User: The target is a bacterial toxin: MTGPEIEFEWDDAKSDACFEERGFDFEYAAQIFLGPVLQKPDDRKEYGEPRIRAAGLIEGIPFMVVYTVRGTCLRIISARKMHRKEWIKWQN

The starting antibody Fv, numbered sequentially along each chain, is: VH: QVQLQQSGPRLVRPSQTLSLTCAISGDSVDSDSGEWSWIRQSPSRGLEWLGRTLYMFKWFDDYAVSVKSRITVNPDTSRNQFTLQLNSVTPEDTALYYCARGPGNRRSVFGGLDYWGQGTLVTVSS VL: QSALTQPASVSGSPGQSITISCTGTSSAKVRIFKVSWYQQHPDKAPKVLLYEVSKRPSGVSSRFSGSKSGNTASLTISGLQAEDQADYHCSSAFPGNPGVFGGGTKLTVL

In silico complex, binder last:
Amino acid sequence: MTGPEIEFEWDDAKSDACFEERGFDFEYAAQIFLGPVLQKPDDRKEYGEPRIRAAGLIEGIPFMVVYTVRGTCLRIISARKMHRKEWIKWQN
Amino acid sequence: QVQLQQSGPRLVRPSQTLSLTCAISGDSVDSDSGEWSWIRQSPSRGLEWLGRTLYMFKWFDDYAVSVKSRITVNPDTSRNQFTLQLNSVTPEDTALYYCARGPGNRRSVFGGLDYWGQGTLVTVSS
Amino acid sequence: QSALTQPASVSGSPGQSITISCTGTSSAKVRIFKVSWYQQHPDKAPKVLLYEVSKRPSGVSSRFSGSKSGNTASLTISGLQAEDQADYHCSSAFPGNPGVFGGGTKLTVL
Repeated sequence: MTGPEIEFEWDDAKSDACFEERGFDFEYAAQIFLGPVLQKPDDRKEYGEPRIRAAGLIEGIPFMVVYTVRGTCLRIISARKMHRKEWIKWQN
Repeated sequence: QVQLQQSGPRLVRPSQTLSLTCAISGDSVDSDSGEWSWIRQSPSRGLEWLGRTLYMFKWFDDYAVSVKSRITVNPDTSRNQFTLQLNSVTPEDTALYYCARGPGNRRSVFGGLDYWGQGTLVTVSS
Repeated sequence: QSALTQPASVSGSPGQSITISCTGTSSAKVRIFKVSWYQQHPDKAPKVLLYEVSKRPSGVSSRFSGSKSGNTASLTISGLQAEDQADYHCSSAFPGNPGVFGGGTKLTVL
């Protein structure tokens, strides 16, 4: 028996922009959630809803995904590759 | 070549703890090339992944929701093995138990279980 | 009930091709990612046939091929042989559930 599946959603235009600017889209970045992730609240601003920063690996490369929880969905807000120094700092 | 050798009792009474061991040769339990999983198989539920442990910069553990309150997977670097402990067993825990290696922290996440132990049939019965 | 649905059984004659499907049961943006396929003969541990949808480990026959379209992965066995008679399992990870197996498919070679 497994728990309910977790769904993703995102703004398609933002995902397309990420692909054009960075070479990957949000569907690709969602793969960090298949393995260990390090998570911190994203309280750098008042967002009106909780945002979470998640750091994880895709084929050995660290990525940062910012998301919010909406029901059973994780709404991806932004995604980027992490610099190696940043990834190391997150492990502490 | 990597080999996984299982050991442990085949009969456990209800309410007791099921403990199984998986000894590793040809790889290290703390290597970045693998994650170490327990899977069980029964006629009614088929194959069920139970949990895993892996070393990245520290040990990470993940457990299936169905057993999360009762399960522990422990690595042992000195003996190069990992163990399954499943507490408070019932007859529904009767199954064929396997250990297996999957991709590690530097590879595709859950890309395939490439080496399996021989299997241990565990019966939970009074 | 598994989040991955496979047919309970399929059959074929020697020399034919058959396909086994593996479909995620969620809607919306849930994706089956890195799908793997396992062959299991009676009283044996599963053996990986394919990983990452279509990659074959060394030593696995090219008669086994895989593909994915949308939320459905497929295993195709061409040139069916008697020794292909076995159970076949798919697996994938989902967010929040790092290891899920399908219910399994029994292949009978007629």

Expert: All structures here, and all verdicts on whether binding strengthens, weakens or holds, are computed rather than measured.

User: What does L:R31H + L:K34N do in the light chain?

Expert: The pair is predicted to be deleterious. In CDR-L1, L:Arg31 and L:Lys34 form salt bridges with the toxin's Glu27 and Glu59, respectively, and the mutant cannot be placed reliably. Losing positive charge beside these acids may be the cause, though neither mutation is tested alone.

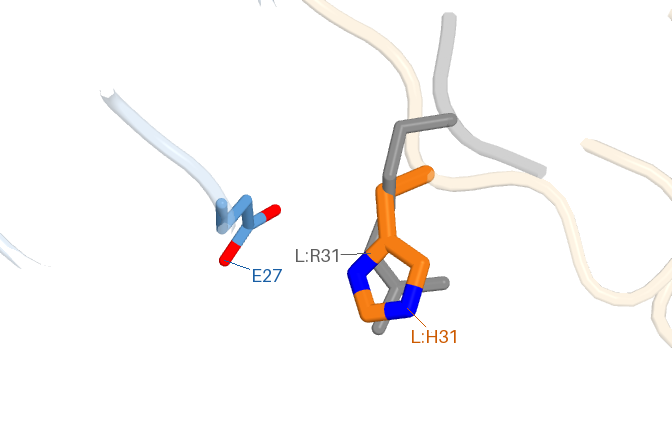
L:R31H beside toxin Glu27, with the old side chain gray, the new one orange and the target blue. The close-ups each come from a single predicted structure, whose polar contacts are dashed; the text goes by what most predictions agree on, which may be fewer bonds.

User: What about H:V109F + L:N97M?

Expert: Predicted affinity falls. H:Val109, in the heavy chain's CDR-H3, rests against toxin Leu34 and Gly35, while L:Asn97 in CDR-L3 grazes Gly3. No dependable binding arrangement emerges for the mutant, and either replacement could be responsible.

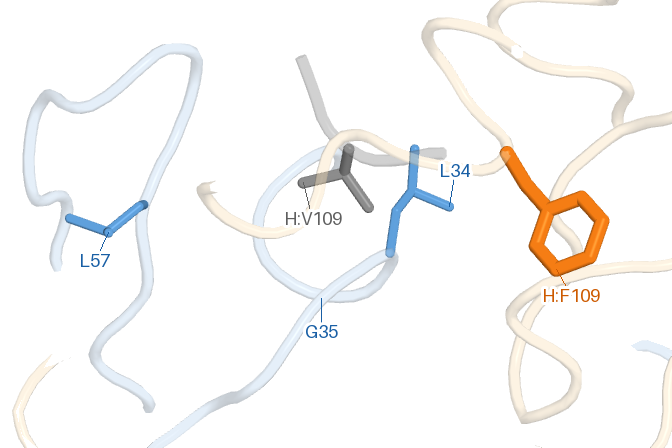
H:V109F overlaid on the earlier pose, with toxin Leu34, Gly35 and Leu57.

User: And H:F57S?

Expert: Predicted binding is weaker. H:Phe57 in CDR-H2 lies against toxin Leu38 and Gln91. The mutant's placement is uncertain, but a small, polar serine probably cannot cover the surface that the ring buries.

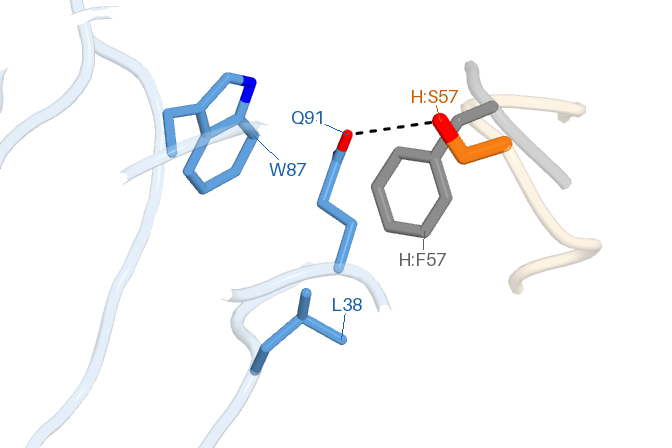
H:F57S with toxin Leu38, Trp87 and Gln91.

User: How does H:R52S fare?

Expert: It gives a predicted loss. H:Arg52 in CDR-H2 only brushes toxin Leu34, Gly35 and Pro36, and the serine mutant has no well-defined position on the target. Such light contacts do not readily explain the result.

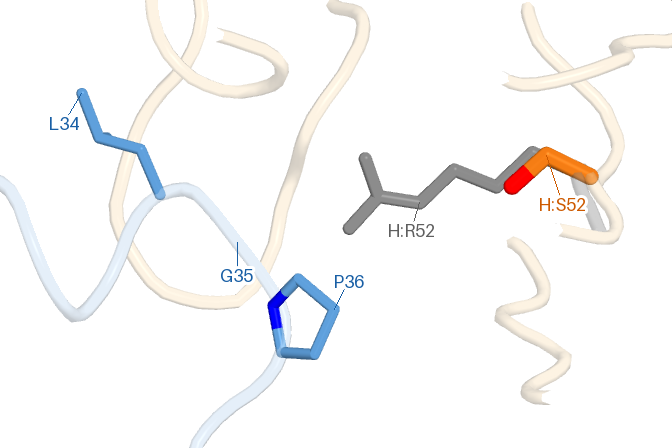
H:R52S overlaid on the earlier pose, with toxin Leu34, Gly35 and Pro36.

User: What happens with H:F60H?

Expert: This is predicted to be deleterious, so the starting design remains the current lead. H:Phe60 in CDR-H2 sits against toxin Pro36 and Leu38. Histidine keeps a ring, but its polarity may suit that nonpolar patch less well. Its own contacts cannot be assigned with confidence.

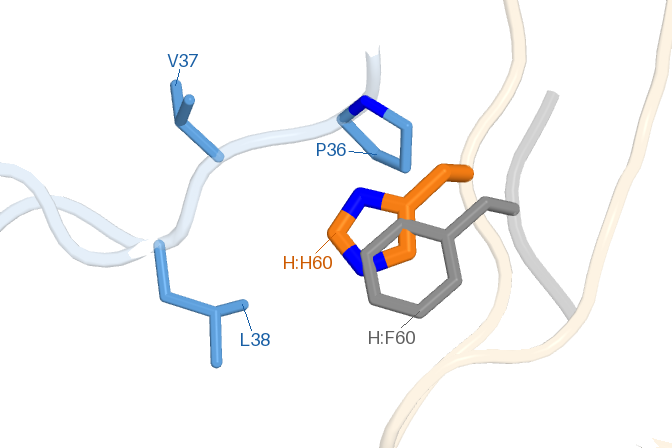
H:F60H with toxin Pro36, Val37 and Leu38.

User: And L:A28K?

Expert: Predicted affinity rises, and this mutant becomes the current lead. L:Ala28 in CDR-L1 has no consistent contact, whereas lysine just reaches toxin Glu7. Nearby, L:Val30 trades Glu7 for Phe8, and L:Lys29 and L:Arg31 stop packing against Glu9 and Glu27, respectively. Extra positive charge plausibly suits this acidic stretch of the toxin.

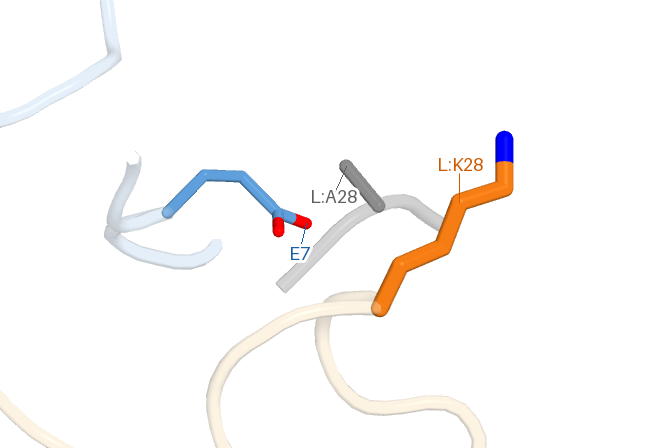
L:A28K with toxin Glu7.

User: What does H:V109W + L:V30Y do?

Expert: It brings a large predicted gain, and both mutations join the current lead. H:Val109 has no stable contact by this point, but tryptophan covers toxin Leu34, Gly35 and Pro36 and hydrogen-bonds to the Leu57 backbone. In CDR-L1, L:Val30 lies against toxin Phe8 and Trp10; tyrosine meets Glu9 and Trp10 and hydrogen-bonds to Asp12.

The antibody also shifts. H:Arg52 gains a hydrogen bond to the toxin's Leu34 backbone and H:Met56 reaches Pro36 and Leu57, while L:Lys29 leaves Phe8 and Trp10 and L:Phe33 leaves Glu27. Both new aromatics offer broad packing plus a polar group, which may explain the gain, but this mutant cannot apportion the credit.

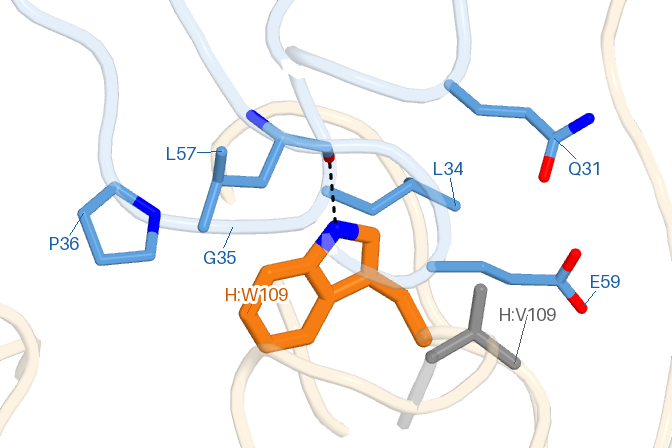
H:V109W with toxin Gln31, Leu34, Gly35, Pro36, Leu57 and Glu59.

User: How about H:R106L + L:P98E?

Expert: Predicted binding is much weaker. H:Arg106 in CDR-H3 skims toxin Glu59 and Gly60, and L:Pro98 in CDR-L3 skims Leu34. The mutant finds no convincing placement. Making the antibody more negative may be unfavorable against an acidic surface, and removing proline may loosen its loop.

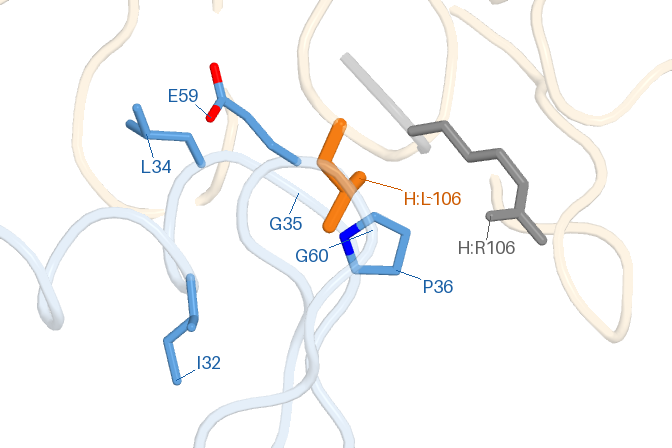
H:R106L overlaid on the earlier pose, with toxin residues including Leu34, Glu59 and Gly60.

User: And H:F110L + L:R31A?

Expert: The result is a large predicted loss. H:Phe110 in CDR-H3 presses against toxin Gln31 and Leu34, while leucine only grazes Gln31. L:Arg31 lightly touches toxin Glu7 and Glu27, and alanine keeps only the former. The antibody moves and makes some new contacts, but H:Asn105 loses its backbone hydrogen bond to Gly60, H:Met56 leaves Pro36 and H:Trp109 leaves Gly35. The missing ring, the missing charge or both could be responsible.

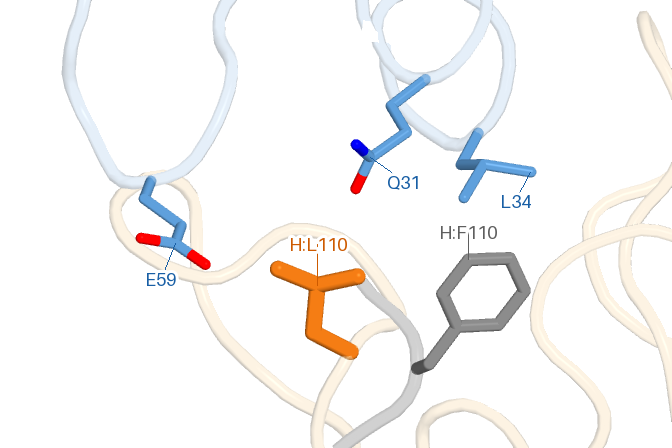
H:F110L with toxin Gln31, Leu34 and Glu59.

User: What comes of H:N105Y?

Expert: Predicted affinity falls sharply. At this CDR-H3 position, both residues contact toxin Leu57 and share a backbone hydrogen bond with Gly60. Only the packing of L:Ile32 against Glu27 disappears, so the contacts leave the size of the loss unexplained.

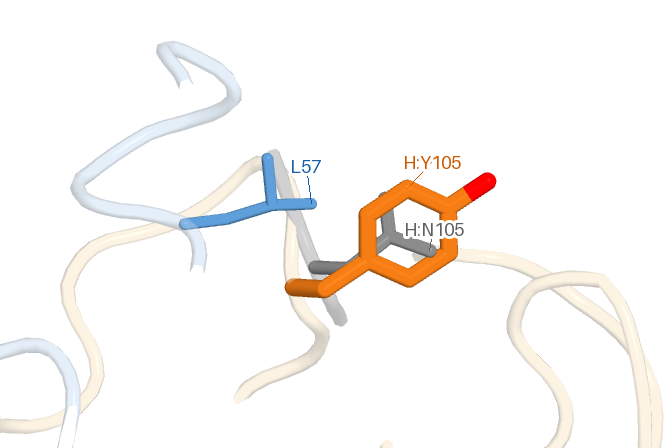
H:N105Y with toxin Leu57.

User: What about L:K29D?

Expert: It is predicted to be strongly deleterious. L:Lys29 in CDR-L1 forms a salt bridge with toxin Asp12. The mutant's geometry is unresolved, but reversing the charge probably turns that attraction into repulsion.

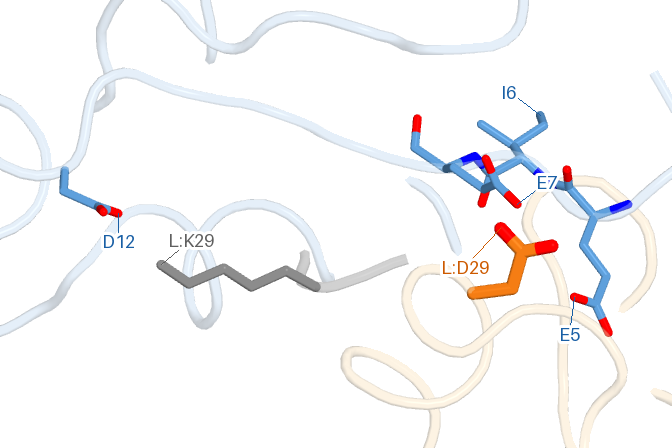
L:K29D overlaid on the earlier pose, with toxin Glu5, Ile6, Glu7 and Asp12.

User: And H:F57I?

Expert: A large predicted loss follows. H:Phe57 now contacts toxin Leu38, Trp87 and Gln91. Isoleucine keeps Leu38 and Gln91 but misses Trp87, the antibody shifts, and L:Ile32 leaves Glu27. Together with the serine mutant, this suggests that the site favors an aromatic ring's reach and shape, beyond hydrophobicity alone.

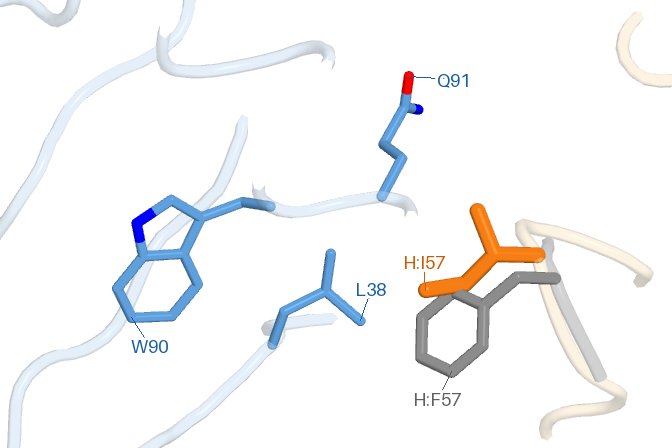
H:F57I with toxin Leu38, Trp90 and Gln91, the earlier antibody overlaid on the new pose.

User: How does H:W109V fare?

Expert: Predicted binding is far weaker. Valine only brushes toxin Leu57, giving up tryptophan's hydrogen bond and its cover of Leu34, Gly35 and Pro36. As the antibody moves, H:Arg52 loses its bond to Leu34 and H:Met56 leaves Pro36 and Leu57. New packing by L:Phe33 and a salt bridge from L:Lys34 to Glu59 do not appear to compensate. Because L:Tyr30 stays, this isolates H:Trp109 as a major contributor to predicted affinity.

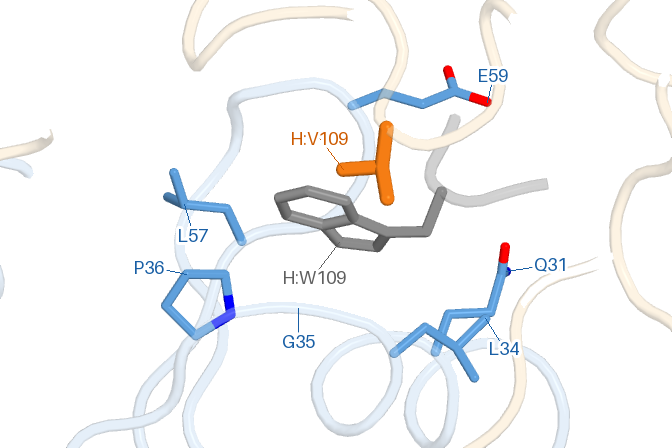
H:W109V with toxin Gln31, Leu34, Gly35, Pro36, Leu57 and Glu59.

User: What does L:G96N do?

Expert: Predicted affinity drops steeply. L:Gly96 in CDR-L3 lightly touches toxin Met1 and Phe33, and asparagine touches Ile6 and Phe33 just as lightly. Elsewhere, H:Arg52 loses its hydrogen bond to Leu34 and L:Ile32 leaves Glu27. The loop may need glycine's small size or backbone freedom.

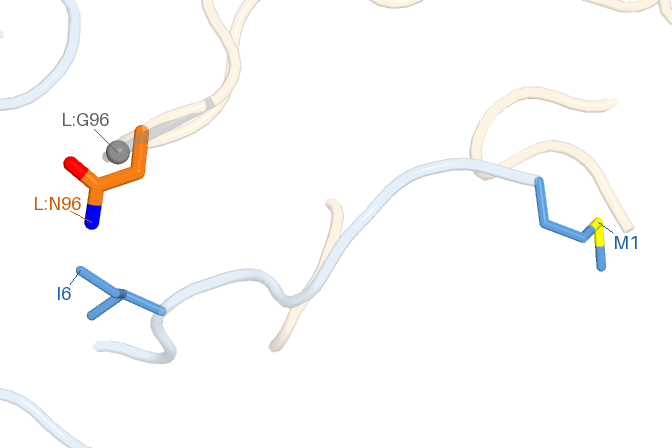
L:G96N with toxin Met1 and Ile6.

User: And H:M56F?

Expert: This is predicted to be highly deleterious. In CDR-H2, both side chains meet toxin Pro36, Leu57 and Trp87, but neighboring H:Phe57 loses Leu38 in the mutant. Flexible methionine may fill this space without disturbing its neighbor as a rigid ring does.

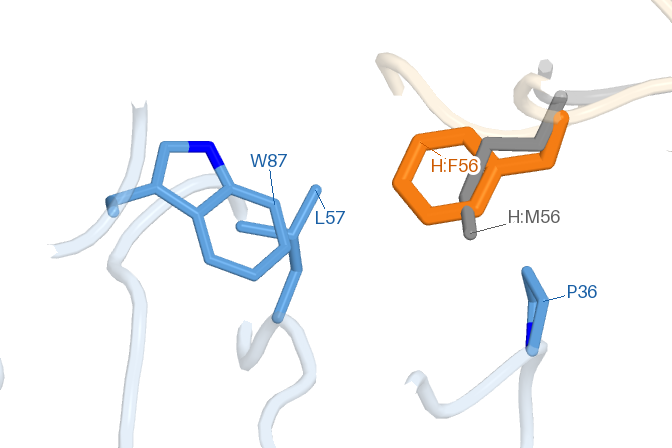
H:M56F with toxin Pro36, Leu57 and Trp87, the earlier antibody overlaid on the new pose.

User: What about L:A93P?

Expert: It is predicted to be beneficial and is carried into the current lead. L:Ala93 in CDR-L3 sits against toxin Leu34, which proline only grazes, so the contacts do not explain the gain. Proline might hold the loop in a favorable shape.

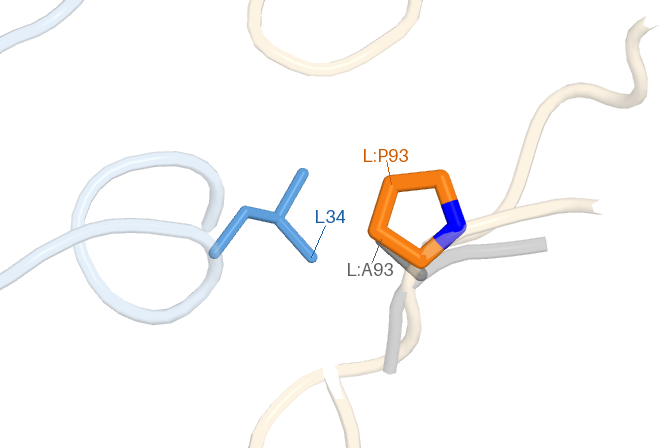
L:A93P with toxin Leu34.

User: How does H:R106Y + L:K28Y fare?

Expert: It gives a large predicted loss. H:Tyr106 settles against toxin Gly60, where arginine only skims Glu59 and Gly60, but H:Ser108 loses Glu59. L:Lys28 by now forms a salt bridge with toxin Glu9, and tyrosine there makes no lasting contact. That broken bridge is a plausible cause, though the two mutations are not separated.

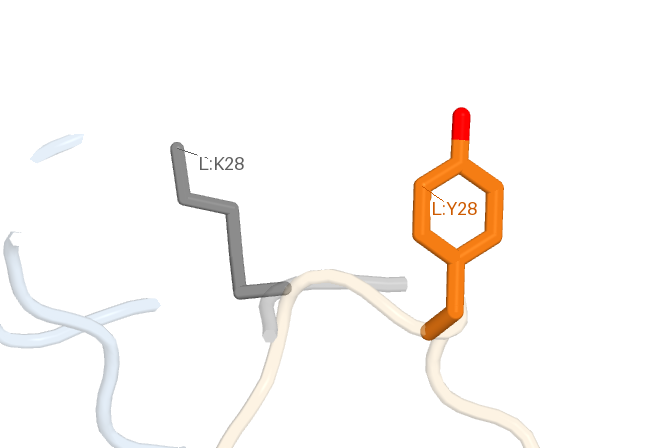
L:K28Y, the earlier antibody overlaid on the new pose, with no toxin residue near enough to draw.

User: Which design is best overall, and what does this target want from a binder?

Expert: The best carries H:V109W + L:A28K + L:V30Y + L:A93P, with far stronger predicted binding than the start and a confidently modelled interface. Its sequence is: VH: QVQLQQSGPRLVRPSQTLSLTCAISGDSVDSDSGEWSWIRQSPSRGLEWLGRTLYMFKWFDDYAVSVKSRITVNPDTSRNQFTLQLNSVTPEDTALYYCARGPGNRRSWFGGLDYWGQGTLVTVSS VL: QSALTQPASVSGSPGQSITISCTGTSSKKYRIFKVSWYQQHPDKAPKVLLYEVSKRPSGVSSRFSGSKSGNTASLTISGLQAEDQADYHCSSPFPGNPGVFGGGTKLTVL

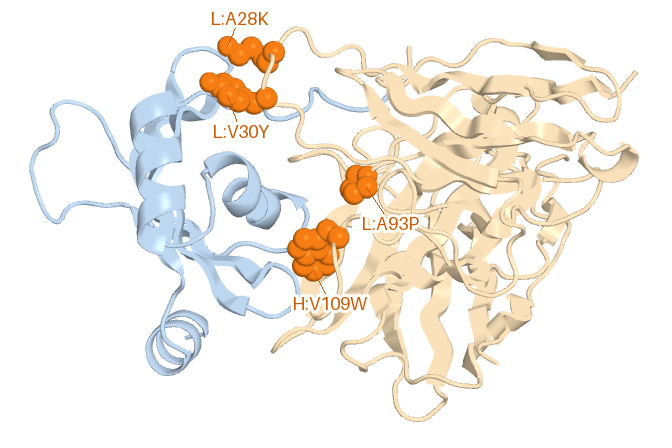
The whole final complex, with the toxin pale blue, the antibody pale orange and side chains that differ from the start as orange spheres.

The predictions favor broad nonpolar cover of the toxin's Leu34 to Leu38 stretch and nearby Leu57 and Trp87. Single mutations support tryptophan at H:109, which also hydrogen-bonds to the toxin backbone, phenylalanines at H:57 and H:60, and flexible methionine at H:56. H:Phe110 adds to this cover, and L:Tyr30 spans toxin Phe8 to Trp10 while bonding to Asp12, although both are tested only in pairs.

They also favor positive charge in CDR-L1, with lysines at L:28 and L:29 near toxin Glu9 and Asp12, though only the L:Lys28 salt bridge appears in the final model. H:Arg52, H:Asn105, L:Pro93 and L:Gly96 are each preferred to the one alternative tried, for less clear reasons.

The changes to avoid are shrinking the interface aromatics or making them more polar, adding bulk at H:56, H:105 or L:96, and removing or reversing positive charge beside the toxin's acidic residues.